The target is a DNA-binding transcriptional regulator of the MarR family from Actinomycetes.

Target sequence: MAETDELVDALAQLSFAVVAALTEVAGRYDMSVVQVRLLGVLRDREPSMSTLGRHLGLDKSSVSGLVDRAQRRGLITRTPSPTDRRSSYVSMTDTGQALATRIAAEFATSIEALTEGLSPDERRLLTTLATRIVSADVH

Starting binder, a 90-residue minibinder: SKAEKRRLYKRLLRIQLKFVKAVLKGDQEGLKEVHEELKRLYEEAKGFLTEEERRAVEEFLRLGPKDGEYNERDIARAAEVMNKRLASKD

Modelled complex:
């Protein structure tokens, strides 16, 4: 009971710190966190709109609005499916890729600062534990 | 009382988690809800807050929506305010 409350508080506080770092970095480029998350998903794939919605946890209209805004900024492009006119695939432009790379580097610097009090072994353990938690939530 | 302060802290934590969720999803309606919930909590709790905590909450509330929406710069600033550790050892 008391250990569970301590874990909940610790994870909540960590989430606030990580999101604050991400919003700060995203803000340097006039981007929302959800726009940064969009580019993150697209770094290694070209998903359909429905797959993108699942990855981001967004409904169809929210995904469409997000993609429209990113497209207007020249960060992504859509390609209609030749076999299903209601399907589109989404990929990053060269401009989007460059921006995602810069944001990722700056965010990594912020995370390094956030975790600077941890030894190398503690950082590896944190990585292992966080990865295990996230992989268990596989949908 | 101590029990009341703990209950108000748990409400604040829930509001902060709602803020995180709204930011992650780009949910402007969620951000408006967070603003209103924090405003109500602040009115109940201001006698229990330290001066530092009071200033942080008031700064967050000043960053509320403009023309019905939060802009990205204000969201980033509000996230920084929400992340502050407000309690210090006294």

The structures here are computer predictions, and the verdicts on binding are scores computed from the interfaces in those structures, not laboratory measurements.

### Step 1: L13->F and D74->Y

The starting design is the first running best. What happens when L13, in the binder's helix 1, becomes phenylalanine and D74, in its helix 4, becomes tyrosine?

Prediction: the pair is inferior by the score, so the starting design remains the running best. L13 rests against A12 and F16 of the target; F13 turns up beside D9 and Q13 instead. Position 74 has no steady target contact before or after. L17 also loses F16, and A76 and A79 both lose T23. A likely reason is that an aromatic ring gains little beside charged D9 and polar Q13, though the two replacements are not separated.

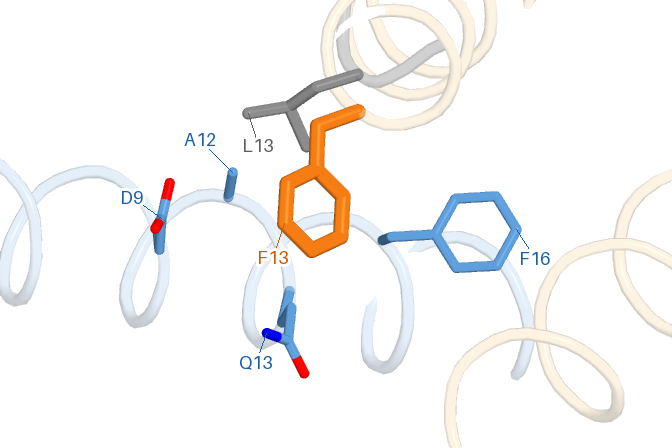
Close-up of L13->F, with the old side chain in gray, the new one in orange and target residues D9, A12, Q13 and F16 in blue. These views use one predicted model apiece and draw its polar contacts as dashes; the text follows the consensus of the predictions, so the two can differ.

### Step 2: L13->H and G26->M

Now L13 becomes histidine, while G26, in the loop after helix 1, becomes methionine. How does this pair compare with the running best?

Prediction: predicted affinity falls sharply, and the pair is set aside. The modelled complex is too uncertain for its new contacts to be read. Before the change, L13 meets A12 and F16, and G26 only grazes V34. Histidine is more polar than leucine and probably suits that greasy contact less well, but the share owed to G26->M is unknown.

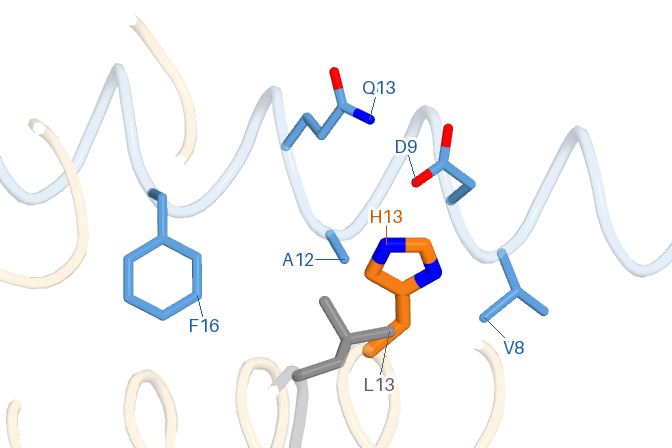
Close-up of L13->H, with target residues V8, D9, A12, Q13 and F16.

### Step 3: A76->F and N83->L

Both positions lie on helix 4. What do a phenylalanine at 76 and a leucine at 83 do together?

Prediction: the score hardly moves, and the running best is kept. F76 reaches F16, A20 and E24, where A76 touched only T23. L83 sits by Q13, whereas N83 had touched F16, A17 and A20 and hydrogen-bonded to the backbone of A17. Elsewhere, K10 gains a salt bridge with D9, but L13 loses A12 and F16. Gains and losses may roughly cancel.

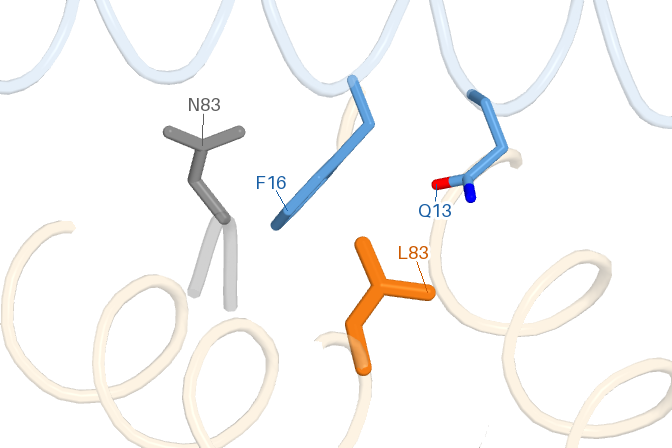
Close-up of N83->L, with the old binder laid onto the new pose and target residues Q13 and F16.

### Step 4: S1->G and N83->L

The leucine at 83 is tried again, this time with glycine at the binder's first residue. Does the new partner matter?

Prediction: the pair is superior by the score and becomes the running best. Residue 1 has no steady target contact in either version. L83 now lies against F16, V19 and A20, giving up N83's hydrogen bond to the backbone of A17. Leucine probably suits these nonpolar neighbors better than asparagine does. That makes N83->L the likelier source of the gain, although S1->G was not tested alone.

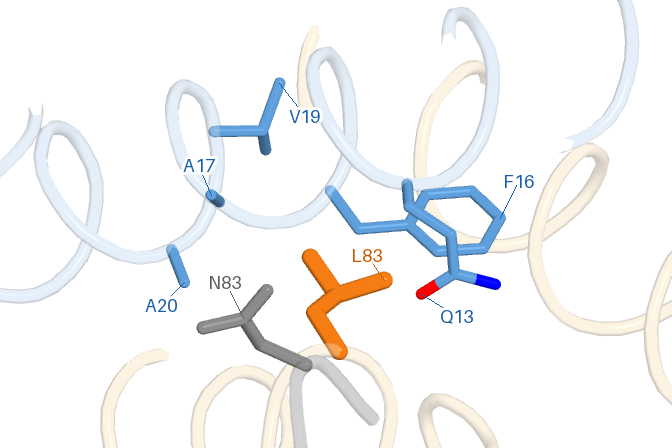
Close-up of N83->L, with target residues Q13, F16, A17, V19 and A20.

### Step 5: E72->L and L83->Y

E72 stands on helix 4, on the same helix as the new L83. What follows if the first becomes leucine and the second tyrosine?

Prediction: the result is far inferior by the score, and both replacements are dropped. E72 had touched D30, M31 and S32; L72 touches T23 instead. Y83 meets Q13 and no longer reaches F16, V19 or A20. The whole binder settles differently, and L13 and L17 both lose F16. Losing nonpolar contact around F16 plausibly hurts, but the pair does not show which replacement is responsible.

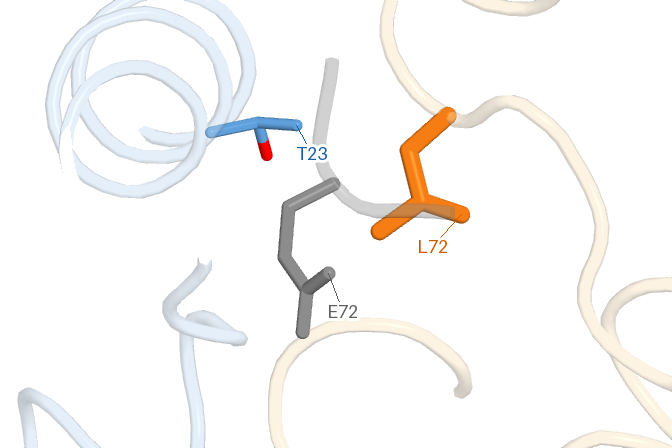
Close-up of E72->L, with the old binder laid onto the new pose and target residue T23.

### Step 6: Q16->K and G26->A

Here Q16, in helix 1, becomes lysine, and the loop glycine at 26 becomes alanine. Is the running best improved?

Prediction: no; predicted affinity drops by a large margin. K16 still touches F16, as Q16 did, and A26 makes fuller contact with V34. Yet the binder shifts, and L13 and L17 lose F16. A positive charge is probably a poor match for the ring of F16, though G26->A could also contribute.

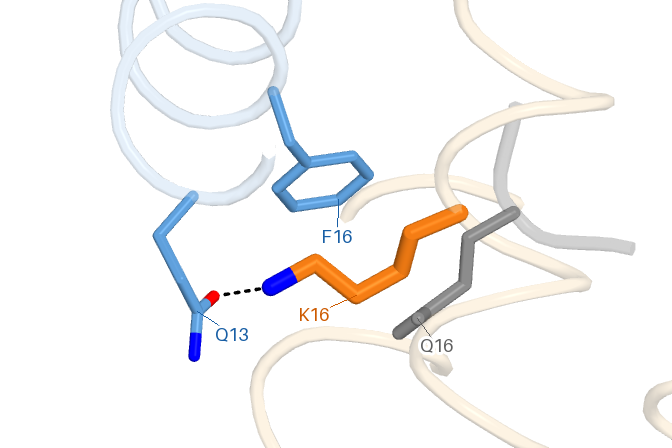
Close-up of Q16->K, with target residues Q13 and F16.

### Step 7: L13->I and G26->F

Isoleucine is close to leucine in size and greasiness. How does it fare at 13 when G26 becomes phenylalanine?

Prediction: the pair is inferior by the score, and the running best stands. I13 keeps the contact with F16, and F26 adds S32 and V34. Against that, Y9 loses its hydrogen bond to D9 and E72 loses D30. Those polar losses may outweigh the added loop contact; the contacts do not settle which replacement causes them.

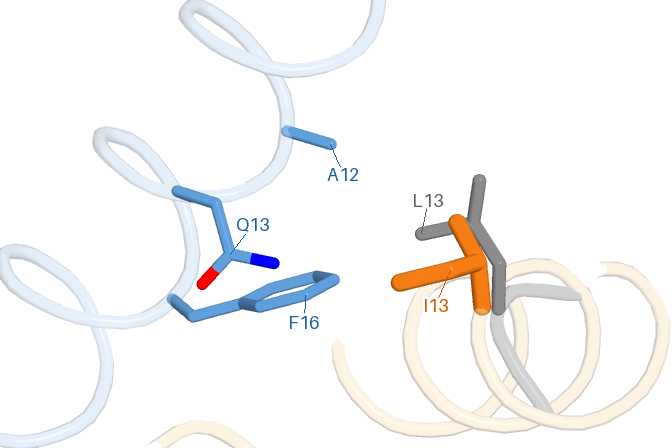
Close-up of L13->I, with target residues A12, Q13 and F16.

### Step 8: Q16->R and E72->Y

What if Q16 becomes arginine while E72 becomes tyrosine?

Prediction: this pair is far inferior by the score and is not carried forward. Its pose is too uncertain to say what R16 or Y72 touches. What is at stake is clearer: Q16 touches F16, and E72 touches D30, M31 and S32. Charge beside F16 is again a plausible problem, but E72->Y may matter as much.

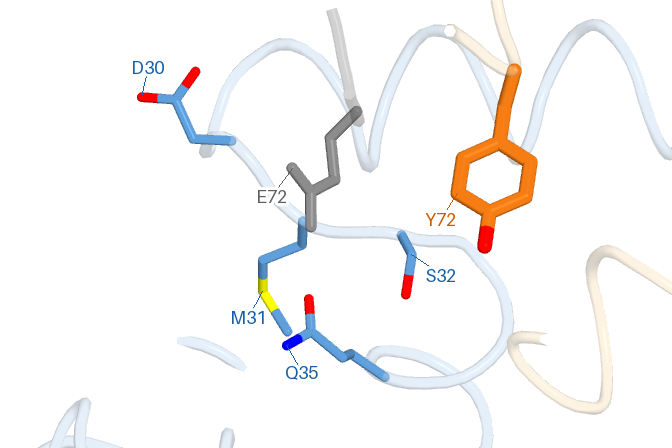
Close-up of E72->Y, with the variant laid onto the earlier design's pose and target residues D30, M31, S32 and Q35.

### Step 9: L13->F and V20->L

Both replacements fall on helix 1, and both side chains stay nonpolar. Does the larger pair help?

Prediction: predicted affinity falls, and the running best is unchanged. The direct contacts actually grow: F13 touches A12 and F16, and L20 touches F16 and V19, where L13 and V20 had each touched only F16. Meanwhile Y9 loses its hydrogen bond to D9, and K84 loses A20. The added bulk may disturb those neighbors, but the contacts do not fully explain the result.

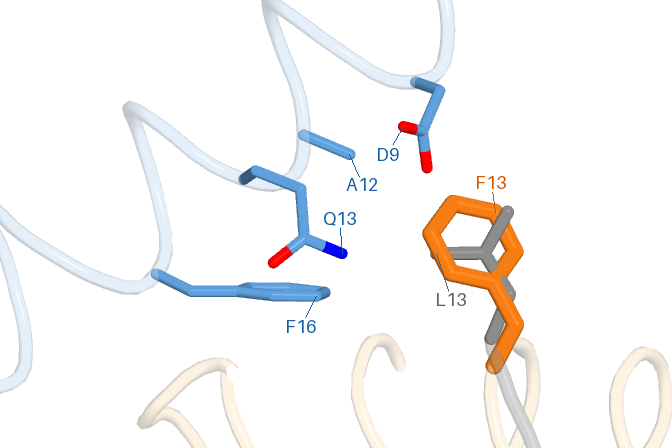
Close-up of L13->F, with target residues D9, A12, Q13 and F16.

### Step 10: E72->S and A76->Q

Two neighboring helix 4 positions change: glutamate to the shorter serine, and alanine to the longer, polar glutamine. What is the effect?

Prediction: the pair is far inferior by the score, and the running best remains. S72 only brushes T23, having lost D30, M31 and S32. Q76 gains A20, T23 and E24, including a hydrogen bond to E24. The binder also shifts, costing L13 and L17 their contact with F16. Serine is probably too short to replace glutamate's contacts, and Q76's new ones do not make up the difference.

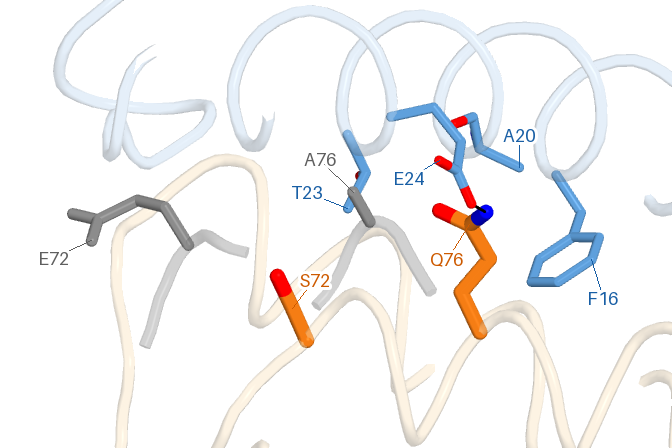
Close-up of A76->Q and E72->S, with the old binder laid onto the new pose and target residues F16, A20, T23 and E24.

### Step 11: E80->W and A87->Y

Two aromatic residues enter helix 4. What do they do to the running best?

Prediction: the pair is superior by the score and becomes the new running best. E80 had no steady target contact; W80 covers F16 and A17. Residue 87 touches Q13 only lightly, having lost A87's faint contact with F16. The binder shifts: K10 gains a salt bridge with D9, and Y9 trades its hydrogen bond to D9 for one to Q13, while L13 and L17 move off F16. A large aromatic side chain likely suits the nonpolar surface at F16 and A17, though the pair leaves the credit shared.

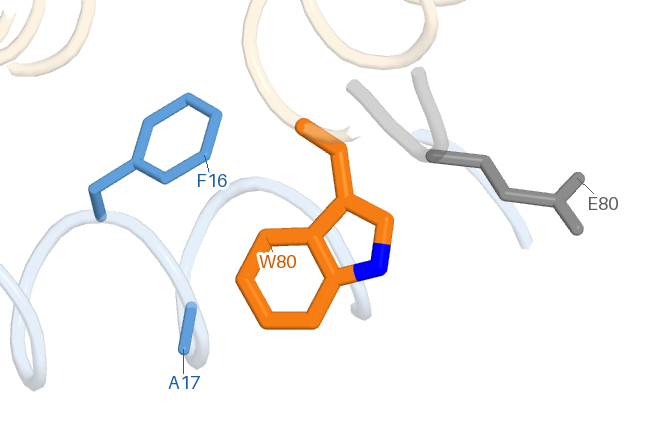
Close-up of E80->W, with the old binder laid onto the new pose and target residues F16 and A17.

### Step 12: E72->M and R73->H

In the shifted pose, how well do methionine at 72 and histidine at 73 replace two charged residues?

Prediction: badly; predicted affinity falls by a large margin, and neither is kept. M72 still touches T23 and S32 but lacks E72's side-chain hydrogen bond to the backbone of V33. H73 gives up R73's salt bridge with E24, gaining a hydrogen bond to the backbone of T23. The loss of charged and polar pairing is a reasonable explanation, shared between the two positions.

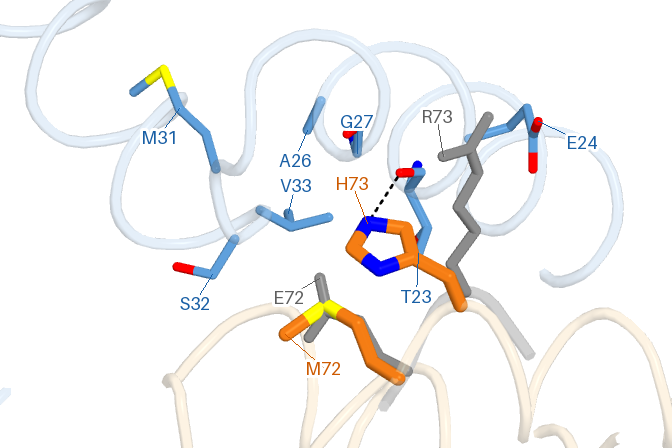
Close-up of R73->H and E72->M, with target residues T23, E24, A26, G27, M31, S32 and V33.

### Step 13: Y87->H

This replacement stands alone: the tyrosine near the end of helix 4 becomes histidine. Does the choice of ring matter?

Prediction: the score is essentially level, so Y87 stays. Both side chains touch Q13 only lightly, and K10 gains a salt bridge with D5. Such slight contact at 87 probably leaves little to win or lose there.

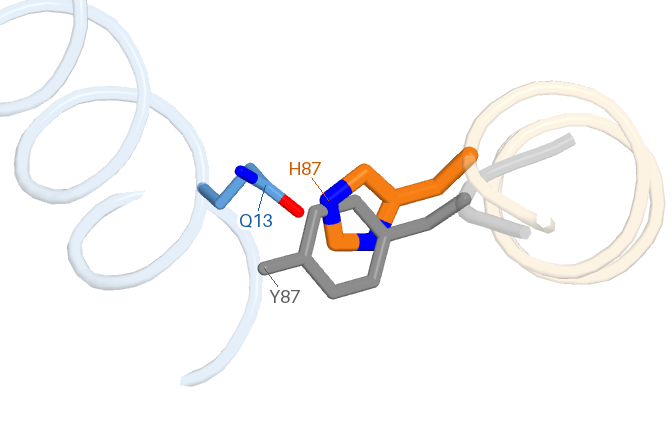
Close-up of Y87->H, with target residue Q13.

### Step 14: Q16->L

Position 16 is now changed by itself, from polar glutamine to leucine. What is the result?

Prediction: L16 is superior by the score and joins the running best. Both residues touch F16, and no other contact is recorded as changing. The gain therefore belongs to this replacement, and probably reflects a nonpolar side chain suiting the aromatic ring better than a polar one.

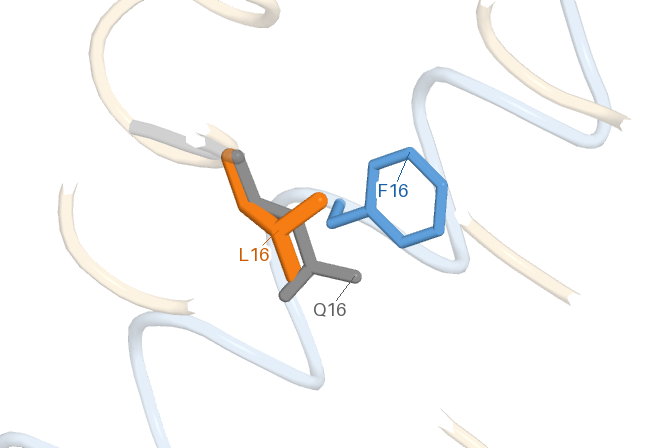
Close-up of Q16->L, with target residue F16.

### Step 15: K10->Y and V23->F

Helix 1 changes at two places: lysine to tyrosine at 10, valine to phenylalanine at 23. Can the larger rings compensate for what they replace?

Prediction: they do not; the pair is far inferior by the score and is dropped. Y10 only skims D9, where K10 had a salt bridge. F23 keeps V19 and V33 and adds T23 of the target. Nearby, Y9 loses its contact with Q13, and L13 loses D9 and Q13. Losing the positive charge opposite D9 is a likely cost, while the part played by V23->F stays open.

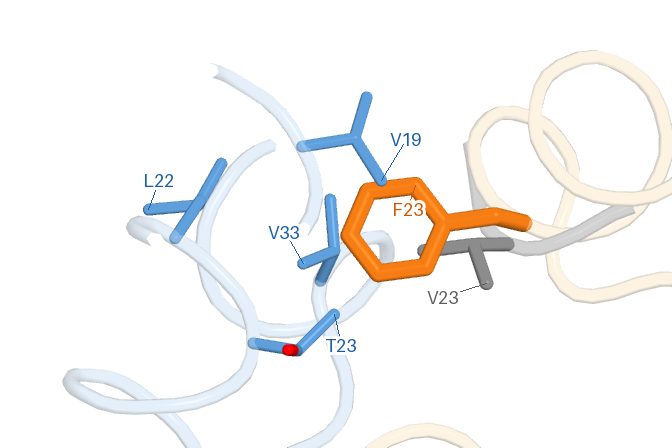
Close-up of V23->F, with target residues V19, L22, T23 and V33.

### Step 16: G26->W and R73->L

Finally, the loop glycine becomes tryptophan and R73 becomes leucine. Does extra nonpolar surface pay?

Prediction: the pair is inferior by the score, and the running best stands. W26 gathers V34, S62, L66 and R69, a real increase in contact. L73 touches T23 and E24 but cannot keep R73's salt bridge with E24. K25 also loses L58, and A76 loses F16 and A20. The missing charge pair may outweigh the new loop contacts.

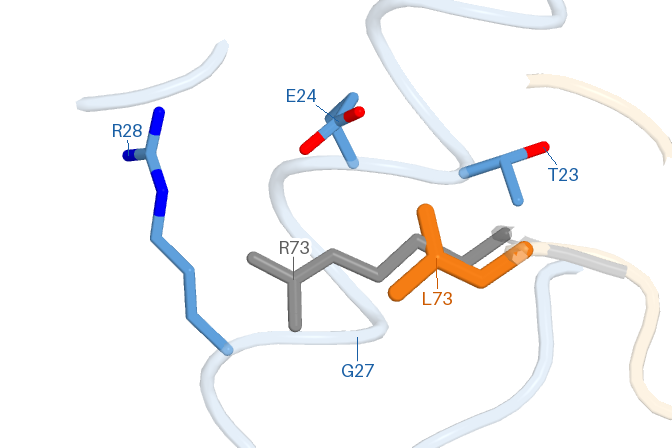
Close-up of R73->L, with target residues T23, E24, G27 and R28.

### What this target wants

The overall best is the running best from step 14. It carries S1->G, Q16->L, E80->W, N83->L and A87->Y, and its predicted affinity is far above that of the starting design.

Final binder: GKAEKRRLYKRLLRILLKFVKAVLKGDQEGLKEVHEELKRLYEEAKGFLTEEERRAVEEFLRLGPKDGEYNERDIARAAWVMLKRLYSKD

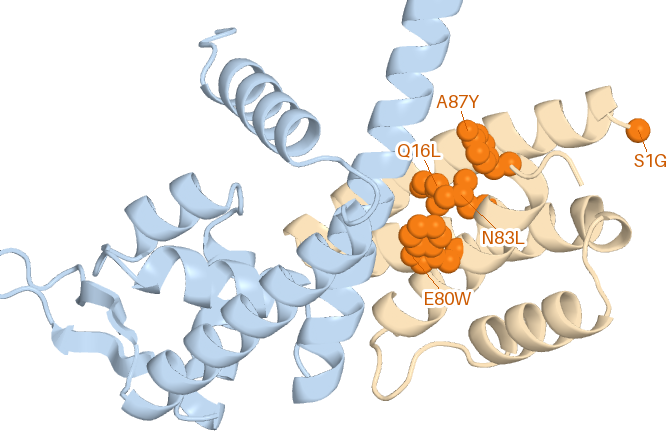
The whole final complex, with the target in pale blue, the binder in pale orange and the side chains that differ from the start as orange spheres.

The predictions favor a nonpolar center around target F16, with charged and polar partners around it. On helix 1, L16, F19 and V20 touch F16, L17 meets A12, and V23 meets V19 and V33. On helix 4, W80 and L83 cover F16, with W80 also reaching A17 and A20.

Position 16 gives the clearest lesson: leucine alone helps, while lysine and arginine each appear in far weaker pairs. At 83, leucine is favored in one pair and neutral in another, and tyrosine belongs to a poor one. At 13, keep leucine: phenylalanine, histidine and isoleucine all fall short, though always with a partner.

The charged positions need matching partners. K10 pairs with target D9, and R73 and R77 with target E24. E72 reaches the backbone of V33, and leucine, tyrosine, serine and methionine there all come in far weaker pairs. Keeping these residues is the safer choice, even though no replacement at 10, 72 or 73 was tested alone.

Avoid charge against F16, and avoid trading a salt bridge for bulk. Be wary of filling the loop at G26: alanine, methionine, phenylalanine and tryptophan all appear in losing pairs, though their partners may be to blame. Position 87 appears tolerant, with tyrosine and histidine nearly equal.